Side-chain swaps in a nanobody against excinuclease ABC subunit C

Target, excinuclease ABC subunit C from the Patescibacteria group (possibly a single domain): MYYVYILQSIQDRSFYIGYTPDLKNRLLKHNKKQVISTKDKTPWNIIYYEAYLNRKDATGREKFLKSGSGWKLFKRQLKNYLYEPS

Starting binder, a nanobody (VHH): QVQLQESGGGLVQPGGSLRLSCAASGFTFSDYDLSWVRQAPGKGLEVVSDIDDDGELKYYADSVRGRFTISRDNAKNTLYLQMNSLKPEDTAVYYCAKWEWDGPLTEISYRGPGTQVTVSS

Structure prediction before any mutation:
């Protein structure tokens, strides 16, 4: 399985989009400050992931989610989580 | 060049109201999500409210939900924050912020100089 995932920072609501074959281990690395791009905004929560059998389908989806139109669709897909009270 | 200019801050009594404005220039305003962020004395930045590019999706921090209203006017390149039922805890410098992707991570790509809000008896 290959995962495309989205993190949200608890500190400042920043988002991170990544790809990994091992989601649990990757989240631990983010929150242990072992990923340079995310270390200054720990802790991070996984707010979304997708799983694919083929690696290229996962990386293609990661690229789409980072695009302007992909990100706009994603925000609307998760609008209740992102914008409503917990 | 990107410019964000906040205004509308001041001294107000608890329970009072203020309306903050942010005049923007140097970028296509309607393409970007925007935020109000604040920094209280001795504290880090707190995201108070977010608004998406067309104004349909709005986030509020729990500490301000029900009291503050974010809005934007894309024709006037202006972001607003209506602050009602103000509390001493709302005392901070308030900044208008523009968000943007930097690789896989979202970042504040610019913020203005801020406007002081002081809530005191």
């Amino acid at each position: 399985m290959y995962y495309v995932y989205i993190l949200q920072s608890i500190q400042d609501r920043s988002f991170y989009i990544g790809y990994t074959p091992d989601l649990k281990n990757r989240l631990l690395k983010h929150n242990k400050k072992q990923v340079i791009s995310t270390k200054d905004k720990t802790p991070w929560n996984i707010i979304y992931y997708e799983a694919y059998l083929n690696r290229k389908d996962a990386t293609g989806r990661e690229k789409f989610l980072k695009s302007g139109s992909g990100w706009k669709l994603f925000k609307r897909q998760l609008k209740n989580y992102l914008y409503e009270p917990s | 060049q990107v410019q964000l200019q906040e205004s509308g801050g001041g001294l107000v009594q608890p329970g009072g109201s203020l309306r903050l404005s942010c005049a923007a220039s140097g970028f296509t305003f309607s393409d970007y999500d925007l935020s109000w962020v604040r920094q209280a004395p001795g504290k880090g930045l707190e995201v108070v409210s977010d608004i998406d590019d067309d104004g349909e999706l709005k986030y509020y921090a729990d500490s301000v939900r029900g009291r503050f209203t974010i809005s934007r006017d894309n024709a006037k390149n202006t972001l607003y924050l209506q602050m009602n039922s103000l509390k001493p805890e709302d005392t901070a410098v308030y900044y208008c912020a523009k968000w943007e992707w930097d690789g896989p991570l979202t970042e504040i790509s610019y913020r203005g100089p801020g406007t002081q809000v002081t809530v005191s008896s």

The site on the target has two main parts. Its helices present a positively charged patch, including Lys72, Lys75 and Arg76, along with the aromatic Trp71 and Tyr83. Its strands present Arg13, Phe15, Tyr16 and Ile17. The starting binder meets the charged patch with acidic residues from its CDR1 and CDR2 loops, while CDR3 lies along the strand backbone.

Residues are numbered sequentially along each chain, not by an antibody scheme. Every swap is made in the binder, and each mutant is built from and compared with the incumbent, the best design so far. All structures and outcomes here are computed predictions, plausible but unconfirmed by measurement.

1. Q: What happens when Tyr59Thr in CDR2 is combined with Leu105Ile in CDR3? A: The pair is predicted to destabilize the complex greatly, so the starting design remains the incumbent. Tyr59 rests against target Arg13 and Tyr83, whereas the short threonine hydrogen-bonds to Arg13 but no longer reaches Tyr83. Ile105 keeps target Trp44 but leaves Tyr16 for Thr38 and Lys41, and binder Pro104 loses its backbone hydrogen bond to target Ile17. Lost aromatic packing and disturbed strand pairing could both contribute.

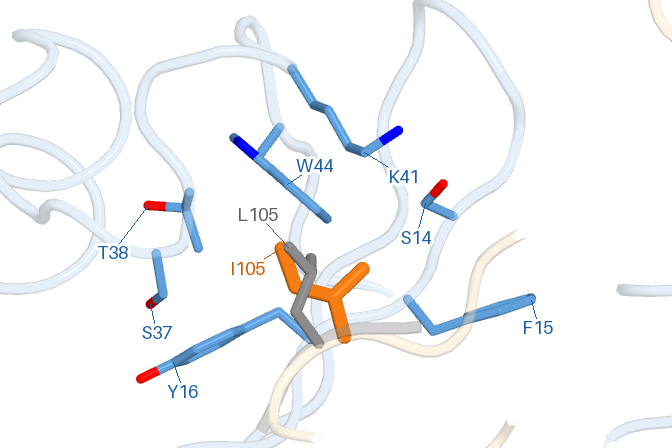
Leu105Ile near target Tyr16, Thr38, Lys41 and Trp44, with the old side chain gray, the new one orange and target residues blue. Each close-up shows one of several predicted models, with close polar atoms joined by dashes; the text counts only contacts that most of the models share.

2. Q: How does Pro104Asn in CDR3 fare? A: It is predicted to stabilize the complex and becomes the incumbent. Asparagine keeps proline's contact with target Tyr16 and its backbone pairing with Ile17. It also adds hydrogen bonds to target Lys66 and the Ile17 backbone, which a proline side chain cannot make. These probably outweigh the contact lost between binder Leu105 and target Tyr16.

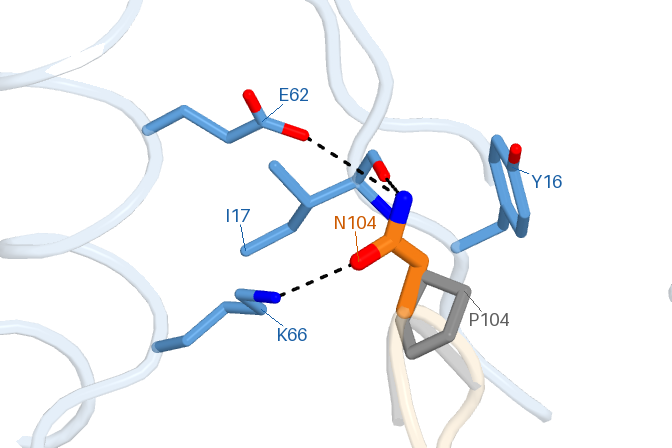
Pro104Asn with target Tyr16, Ile17, Glu62 and Lys66.

3. Q: What does Lys58Thr in CDR2 do? A: Predicted stability is about the same, and Lys58 stays. Either side chain only grazes target Tyr83, so the lysine's length and charge seem to contribute little.

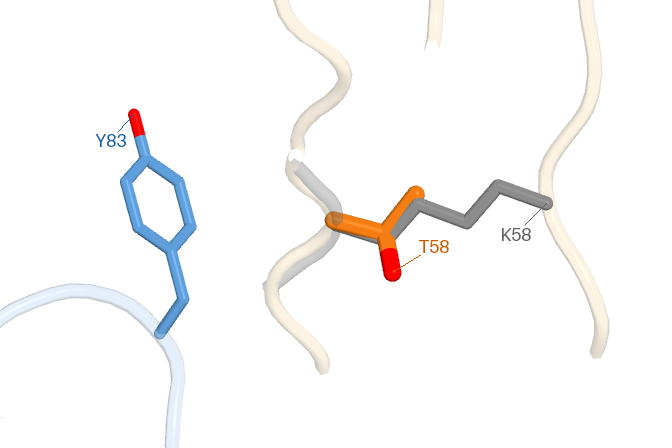
Lys58Thr beside target Tyr83.

4. Q: What follows from Thr106Val in CDR3? A: The swap is predicted to stabilize the complex and is carried forward. Valine has threonine's shape, with a methyl in place of the hydroxyl. It gives up a side-chain hydrogen bond to the backbone of target Phe15, keeps the backbone pairing, and now lies against both Phe15 and Trp71. Binder Trp99 also gains contact with target Arg13 and Phe15. This aromatic neighborhood appears to prefer a nonpolar group.

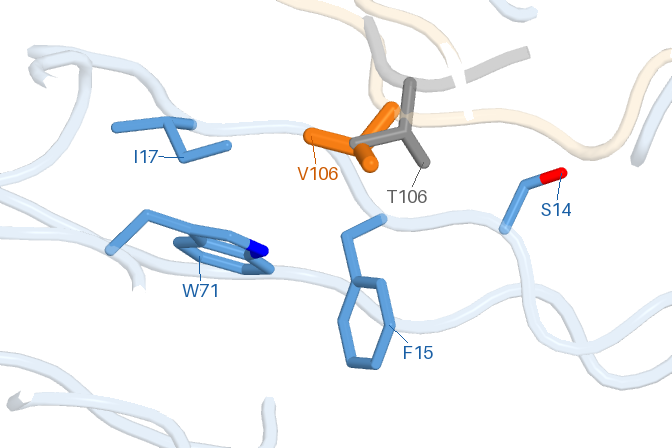
Thr106Val among target Ser14, Phe15, Ile17 and Trp71.

5. Q: How does the complex respond to Asp33Trp in CDR1? A: Strong destabilization is predicted, and the incumbent stands. Asp33 forms a salt bridge with target Lys75, which tryptophan exchanges for packing against Phe15, Trp71 and Lys75. Binder Asp52 and Asp53 take over pairing with that lysine, while Asp54 loses its bridges to target Lys72 and Arg76. The bulky ring probably disturbs the charged network more than its new contacts repay.

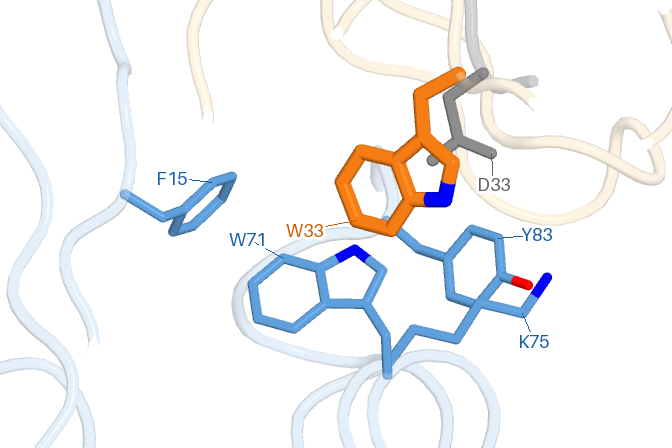
Asp33Trp with target Phe15, Trp71, Lys75 and Tyr83.

6. Q: And Asp33Glu at the same position? A: This mutant is predicted to leave stability essentially unchanged, so Asp33 is retained. Glutamate preserves the bridge to target Lys75 and adds a hydrogen bond to Tyr83, while binder Asp54 loses its bridge to target Lys72. Set beside the tryptophan result, this suggests that an acid of either length suits the position.

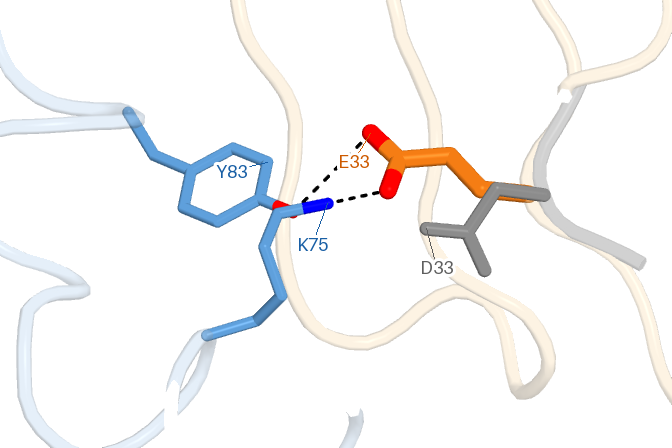
Asp33Glu beside target Lys75 and Tyr83.

7. Q: What comes of pairing Asp54Lys in CDR2 with Asn104Gln in CDR3? A: Together they are predicted to destabilize the complex, and neither is kept. Position 54 trades salt bridges with target Lys72 and Arg76 for a positive charge close to Arg76. Gln104 retains backbone pairing with target Ile17 but touches Lys66 without hydrogen-bonding to it, and binder Trp101 slips off target Ile17 and Trp71. Charge repulsion is a plausible cause, though the CDR3 changes may share the blame.

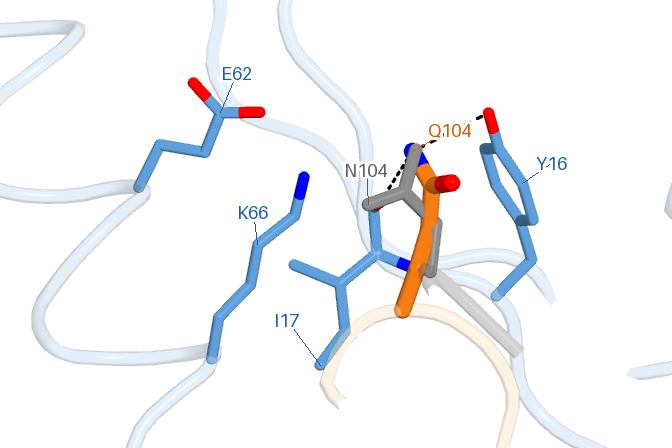
Asn104Gln with target Tyr16, Ile17, Glu62 and Lys66.

8. Q: What is the effect of Gly103Asp in CDR3? A: The prediction is neutral, and glycine stays. Where glycine only brushes target Lys66, aspartate forms a salt bridge. However, binder Asn104 shifts its hydrogen bonds from target Tyr16 and Lys66 to Glu62 and the Ile17 backbone. The two binder neighbors may be competing for the same lysine, leaving no net gain.

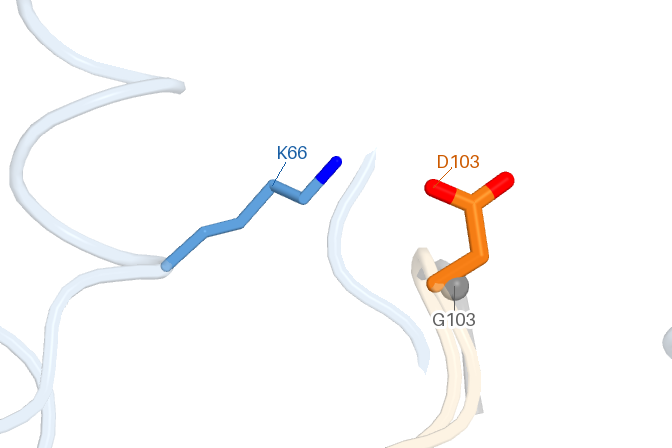
Gly103Asp beside target Lys66.

9. Q: How does Tyr59Leu in CDR2 compare with the incumbent? A: It is predicted to destabilize the complex severely and is dropped. Leucine still touches target Arg13 and Tyr83, although binder Val47 loses target Asp12 and binder Trp99 loses target Ser14. These modest changes do not explain so large an effect. Tyrosine's flat ring may fit against arginine and aromatic partners in a way that neither leucine nor the earlier threonine can.

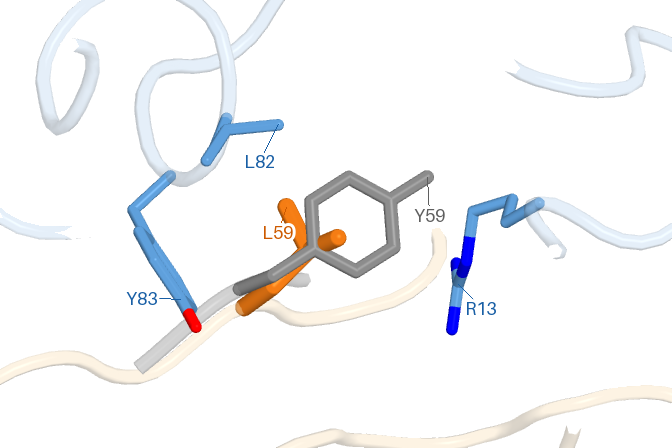
Tyr59Leu with target Arg13, Leu82 and Tyr83.

10. Q: What about Asp53Asn in CDR2 together with Asn104Phe in CDR3? A: A less stable complex is predicted, so the incumbent holds. Neutral Asn53 cannot maintain the salt bridge to target Lys72. Phe104 rests on target Ser37, abandoning the hydrogen bonds to Tyr16 and Lys66 and the backbone pairing with Ile17. Binder Tyr59 also parts from target Tyr83. Both swaps remove polar interactions, and their costs cannot be separated.

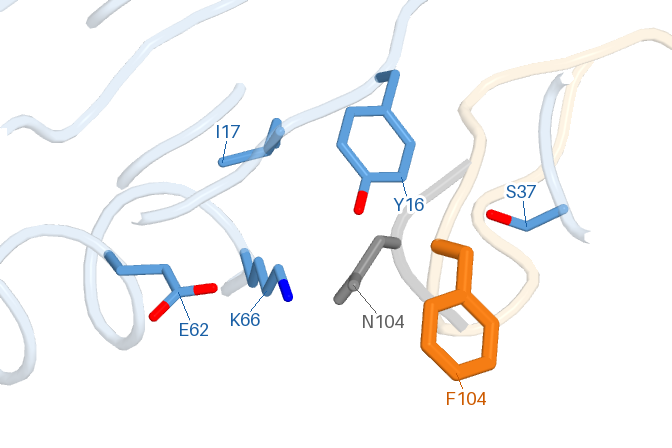
Asn104Phe among target Tyr16, Ile17, Ser37, Glu62 and Lys66.

11. Q: What do Lys58Arg in CDR2 and Ile108Val in CDR3 do together? A: They are predicted neither to stabilize nor to destabilize the complex, and are not adopted. Arginine, like lysine, only skims target Tyr83. Ile108 has marginal contact with target Asp12 and Ser14, and the smaller valine has no lasting partner. Both are conservative swaps at the fringe of the interface, which may be why little changes.

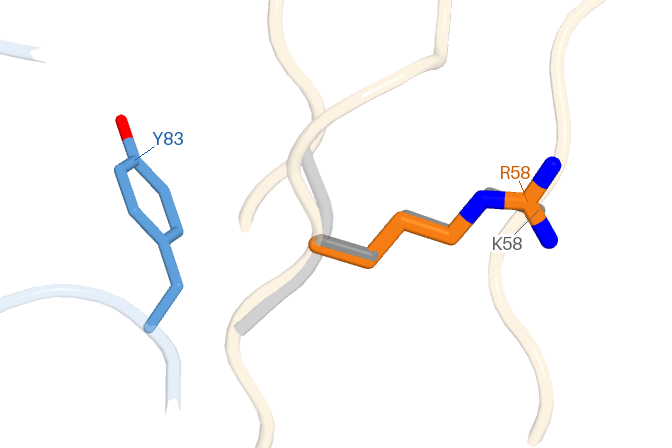
Lys58Arg beside target Tyr83.

12. Q: How do Trp101Tyr and Asn104Met, both in CDR3, turn out? A: This mutant is predicted to destabilize the complex and is set aside. Trp101 lies against target Ile17, Lys66 and Trp71, but tyrosine meets only Ser67. Met104 keeps the packing with target Tyr16 and the backbone pairing with Ile17, yet lacks asparagine's side-chain hydrogen bonds. Either loss could account for the result.

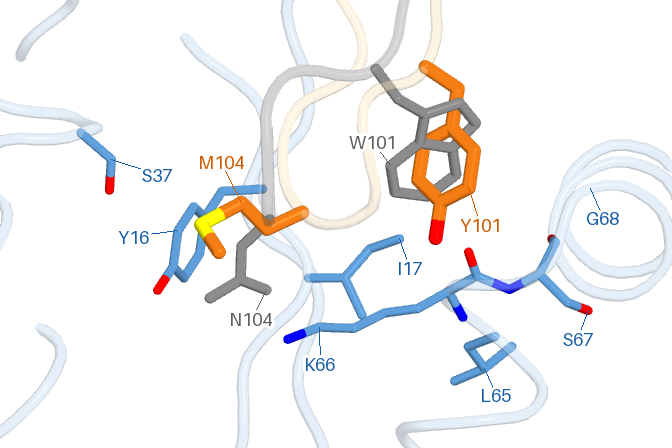
Trp101Tyr and Asn104Met near target Tyr16, Ile17, Lys66 and Ser67.

13. Q: What does Ile108Val do alone? A: Predicted stability hardly moves, and the incumbent is unchanged. The faint contacts with target Asp12 and Ser14 again disappear. Elsewhere, binder Lys58 and Tyr60 engage target Glu84 as contacts with target Lys79, Tyr83 and Pro85 are lost. Contacts can evidently rearrange without changing the overall outcome.

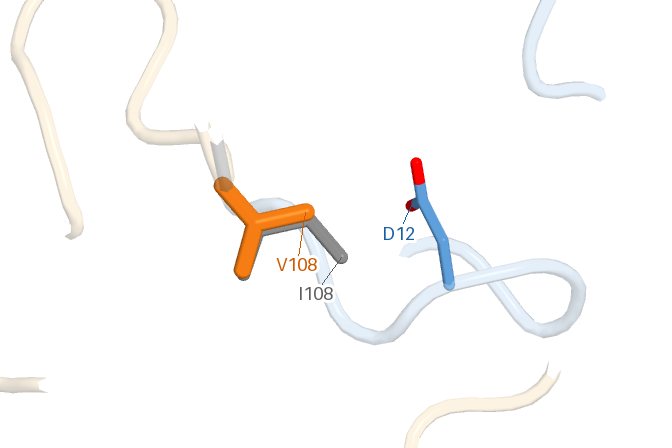
Ile108Val beside target Asp12.

14. Q: What results from Asp54Trp in CDR2? A: The complex is predicted to be about as stable as before, and Asp54 stays. Salt bridges to target Lys72 and Arg76 give way to a ring lying against Lys72. Either that packing compensates or the bridges are worth little. In hindsight, losing them is probably not enough to explain mutant 7.

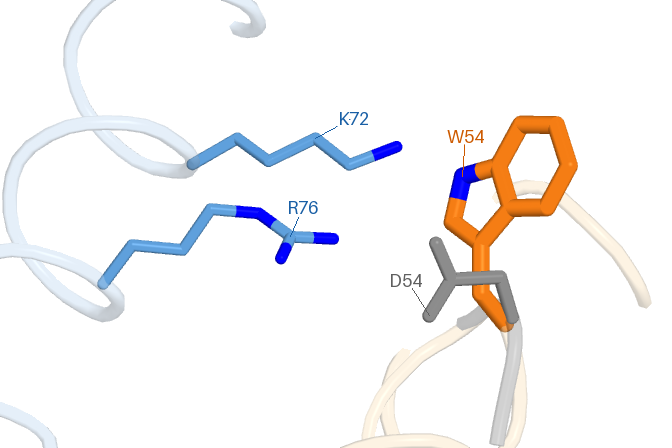
Asp54Trp with target Lys72 and Arg76.

15. Q: What happens with Trp101Ile and Ile108Lys, both in CDR3? A: The pair is predicted to stabilize the complex, and both swaps enter the incumbent. The compact Ile101 lets go of target Ile17 but retains Lys66 and Trp71. Lys108 turns a glancing contact with target Asp12 into a hydrogen bond to its backbone. Binder Asn104 exchanges its hydrogen bond to target Tyr16 for another to the Ile17 backbone. The loop may sit better overall, but neither swap can be credited alone.

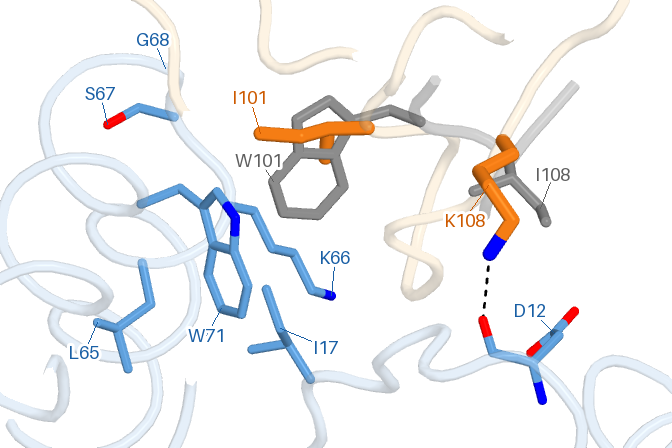
Trp101Ile and Ile108Lys near target Asp12, Ile17, Lys66 and Trp71.

16. Q: How does Leu57Ile in CDR2 fare? A: Destabilization of the complex is predicted, so leucine remains. Leu57 spans target Lys79 and Tyr83, while isoleucine reaches only Tyr83. The two are isomers, so the likely cause is shape: isoleucine branches closer to the backbone and puts less bulk at the tip.

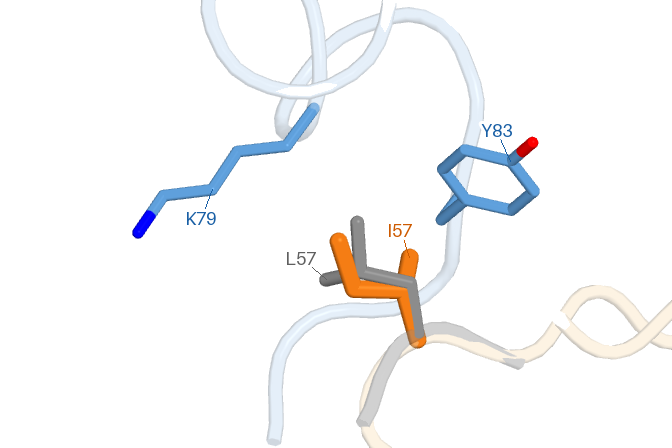
Leu57Ile with target Lys79 and Tyr83.

17. Q: What is the effect of Lys108Met in CDR3? A: No appreciable change in stability is predicted, and Lys108 is kept. Methionine loses the hydrogen bond to the backbone of target Asp12 and scarcely meets that residue, while binder Val47 regains target Arg13. The bond thus seems dispensable, which hints, without proving it, that Trp101Ile mattered more in mutant 15.

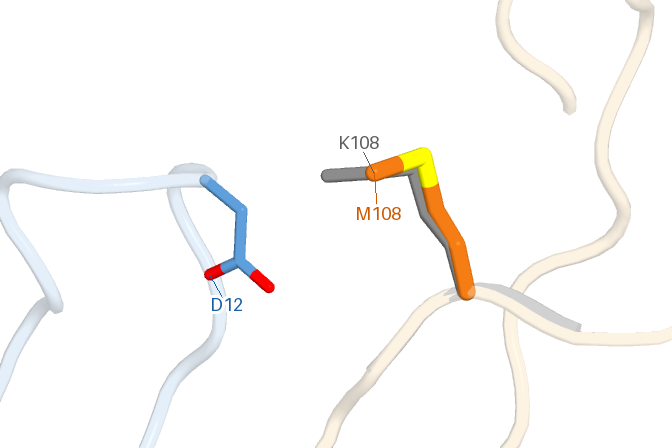
Lys108Met beside target Asp12.

18. Q: What if Lys108Met is accompanied by Leu34Met in CDR1? A: Predicted stability is level with the incumbent's, and neither swap is taken up. Position 34 has no lasting target contact with either side chain. Met108 now rests against target Asp12 in place of the lysine's hydrogen bond, and binder Val47 again picks up target Arg13. Both positions appear to tolerate methionine.

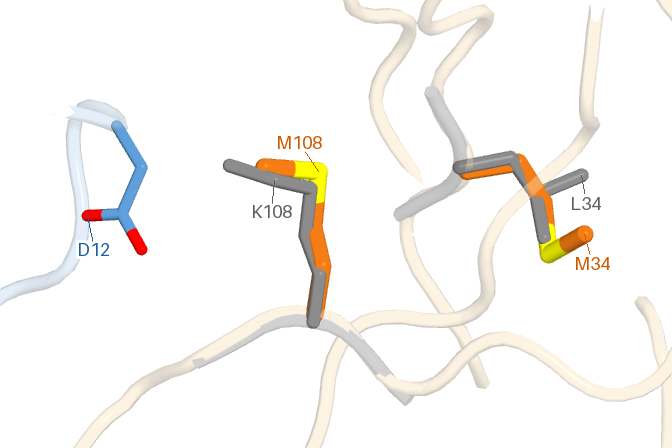
Leu34Met and Lys108Met, shown with target Asp12.

The best design overall is mutant 15, which carries Trp101Ile, Pro104Asn, Thr106Val and Ile108Lys. It is predicted to form a far more stable complex than the starting design, and its interface is modelled with confidence.

Final sequence: QVQLQESGGGLVQPGGSLRLSCAASGFTFSDYDLSWVRQAPGKGLEVVSDIDDDGELKYYADSVRGRFTISRDNAKNTLYLQMNSLKPEDTAVYYCAKWEIDGNLVEKSYRGPGTQVTVSS

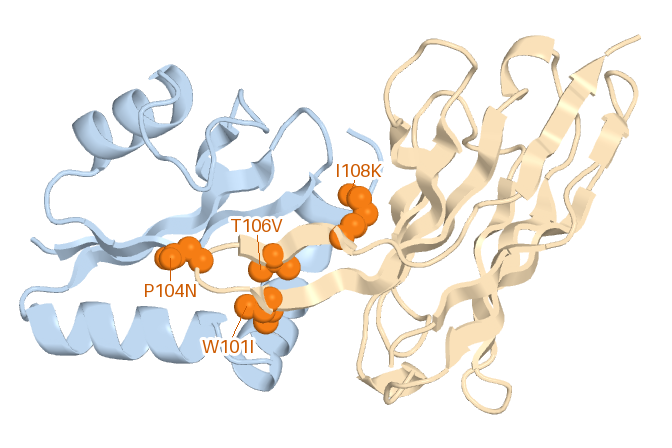
The whole final complex, with the target pale blue, the binder pale orange and side chains that differ from the start as orange spheres.

For this target, the predictions favor a CDR3 that pairs its backbone with target Phe15 and Ile17 through binder positions 106 and 104. Asparagine is the preferred residue at 104, where its short amide adds hydrogen bonds, and valine at 106, where the surroundings are aromatic. Position 101 appears to want a hydrophobic side chain that stays against target Lys66 and Trp71, as isoleucine does. Outside CDR3, the predictions favor tyrosine at 59 against target Arg13 and Tyr83, leucine at 57 against target Lys79 and Tyr83, and aspartate or glutamate at 33 facing target Lys75. Binder Asp50, Asp53 and Glu107 supply further salt bridges, though none was tested alone.

The predictions argue against tryptophan at binder position 33, isoleucine at 57 and loss of the ring at 59. Lysine at 54, tyrosine at 101, larger residues at 104 and isoleucine at 105 are also suspect, although each appeared only alongside another swap. Positions 34, 58, 103 and 108 seem to accept the alternatives tried, as does 54 with tryptophan. Variation looks safest there, provided the strand pairing and the packing against the target's aromatic residues are preserved.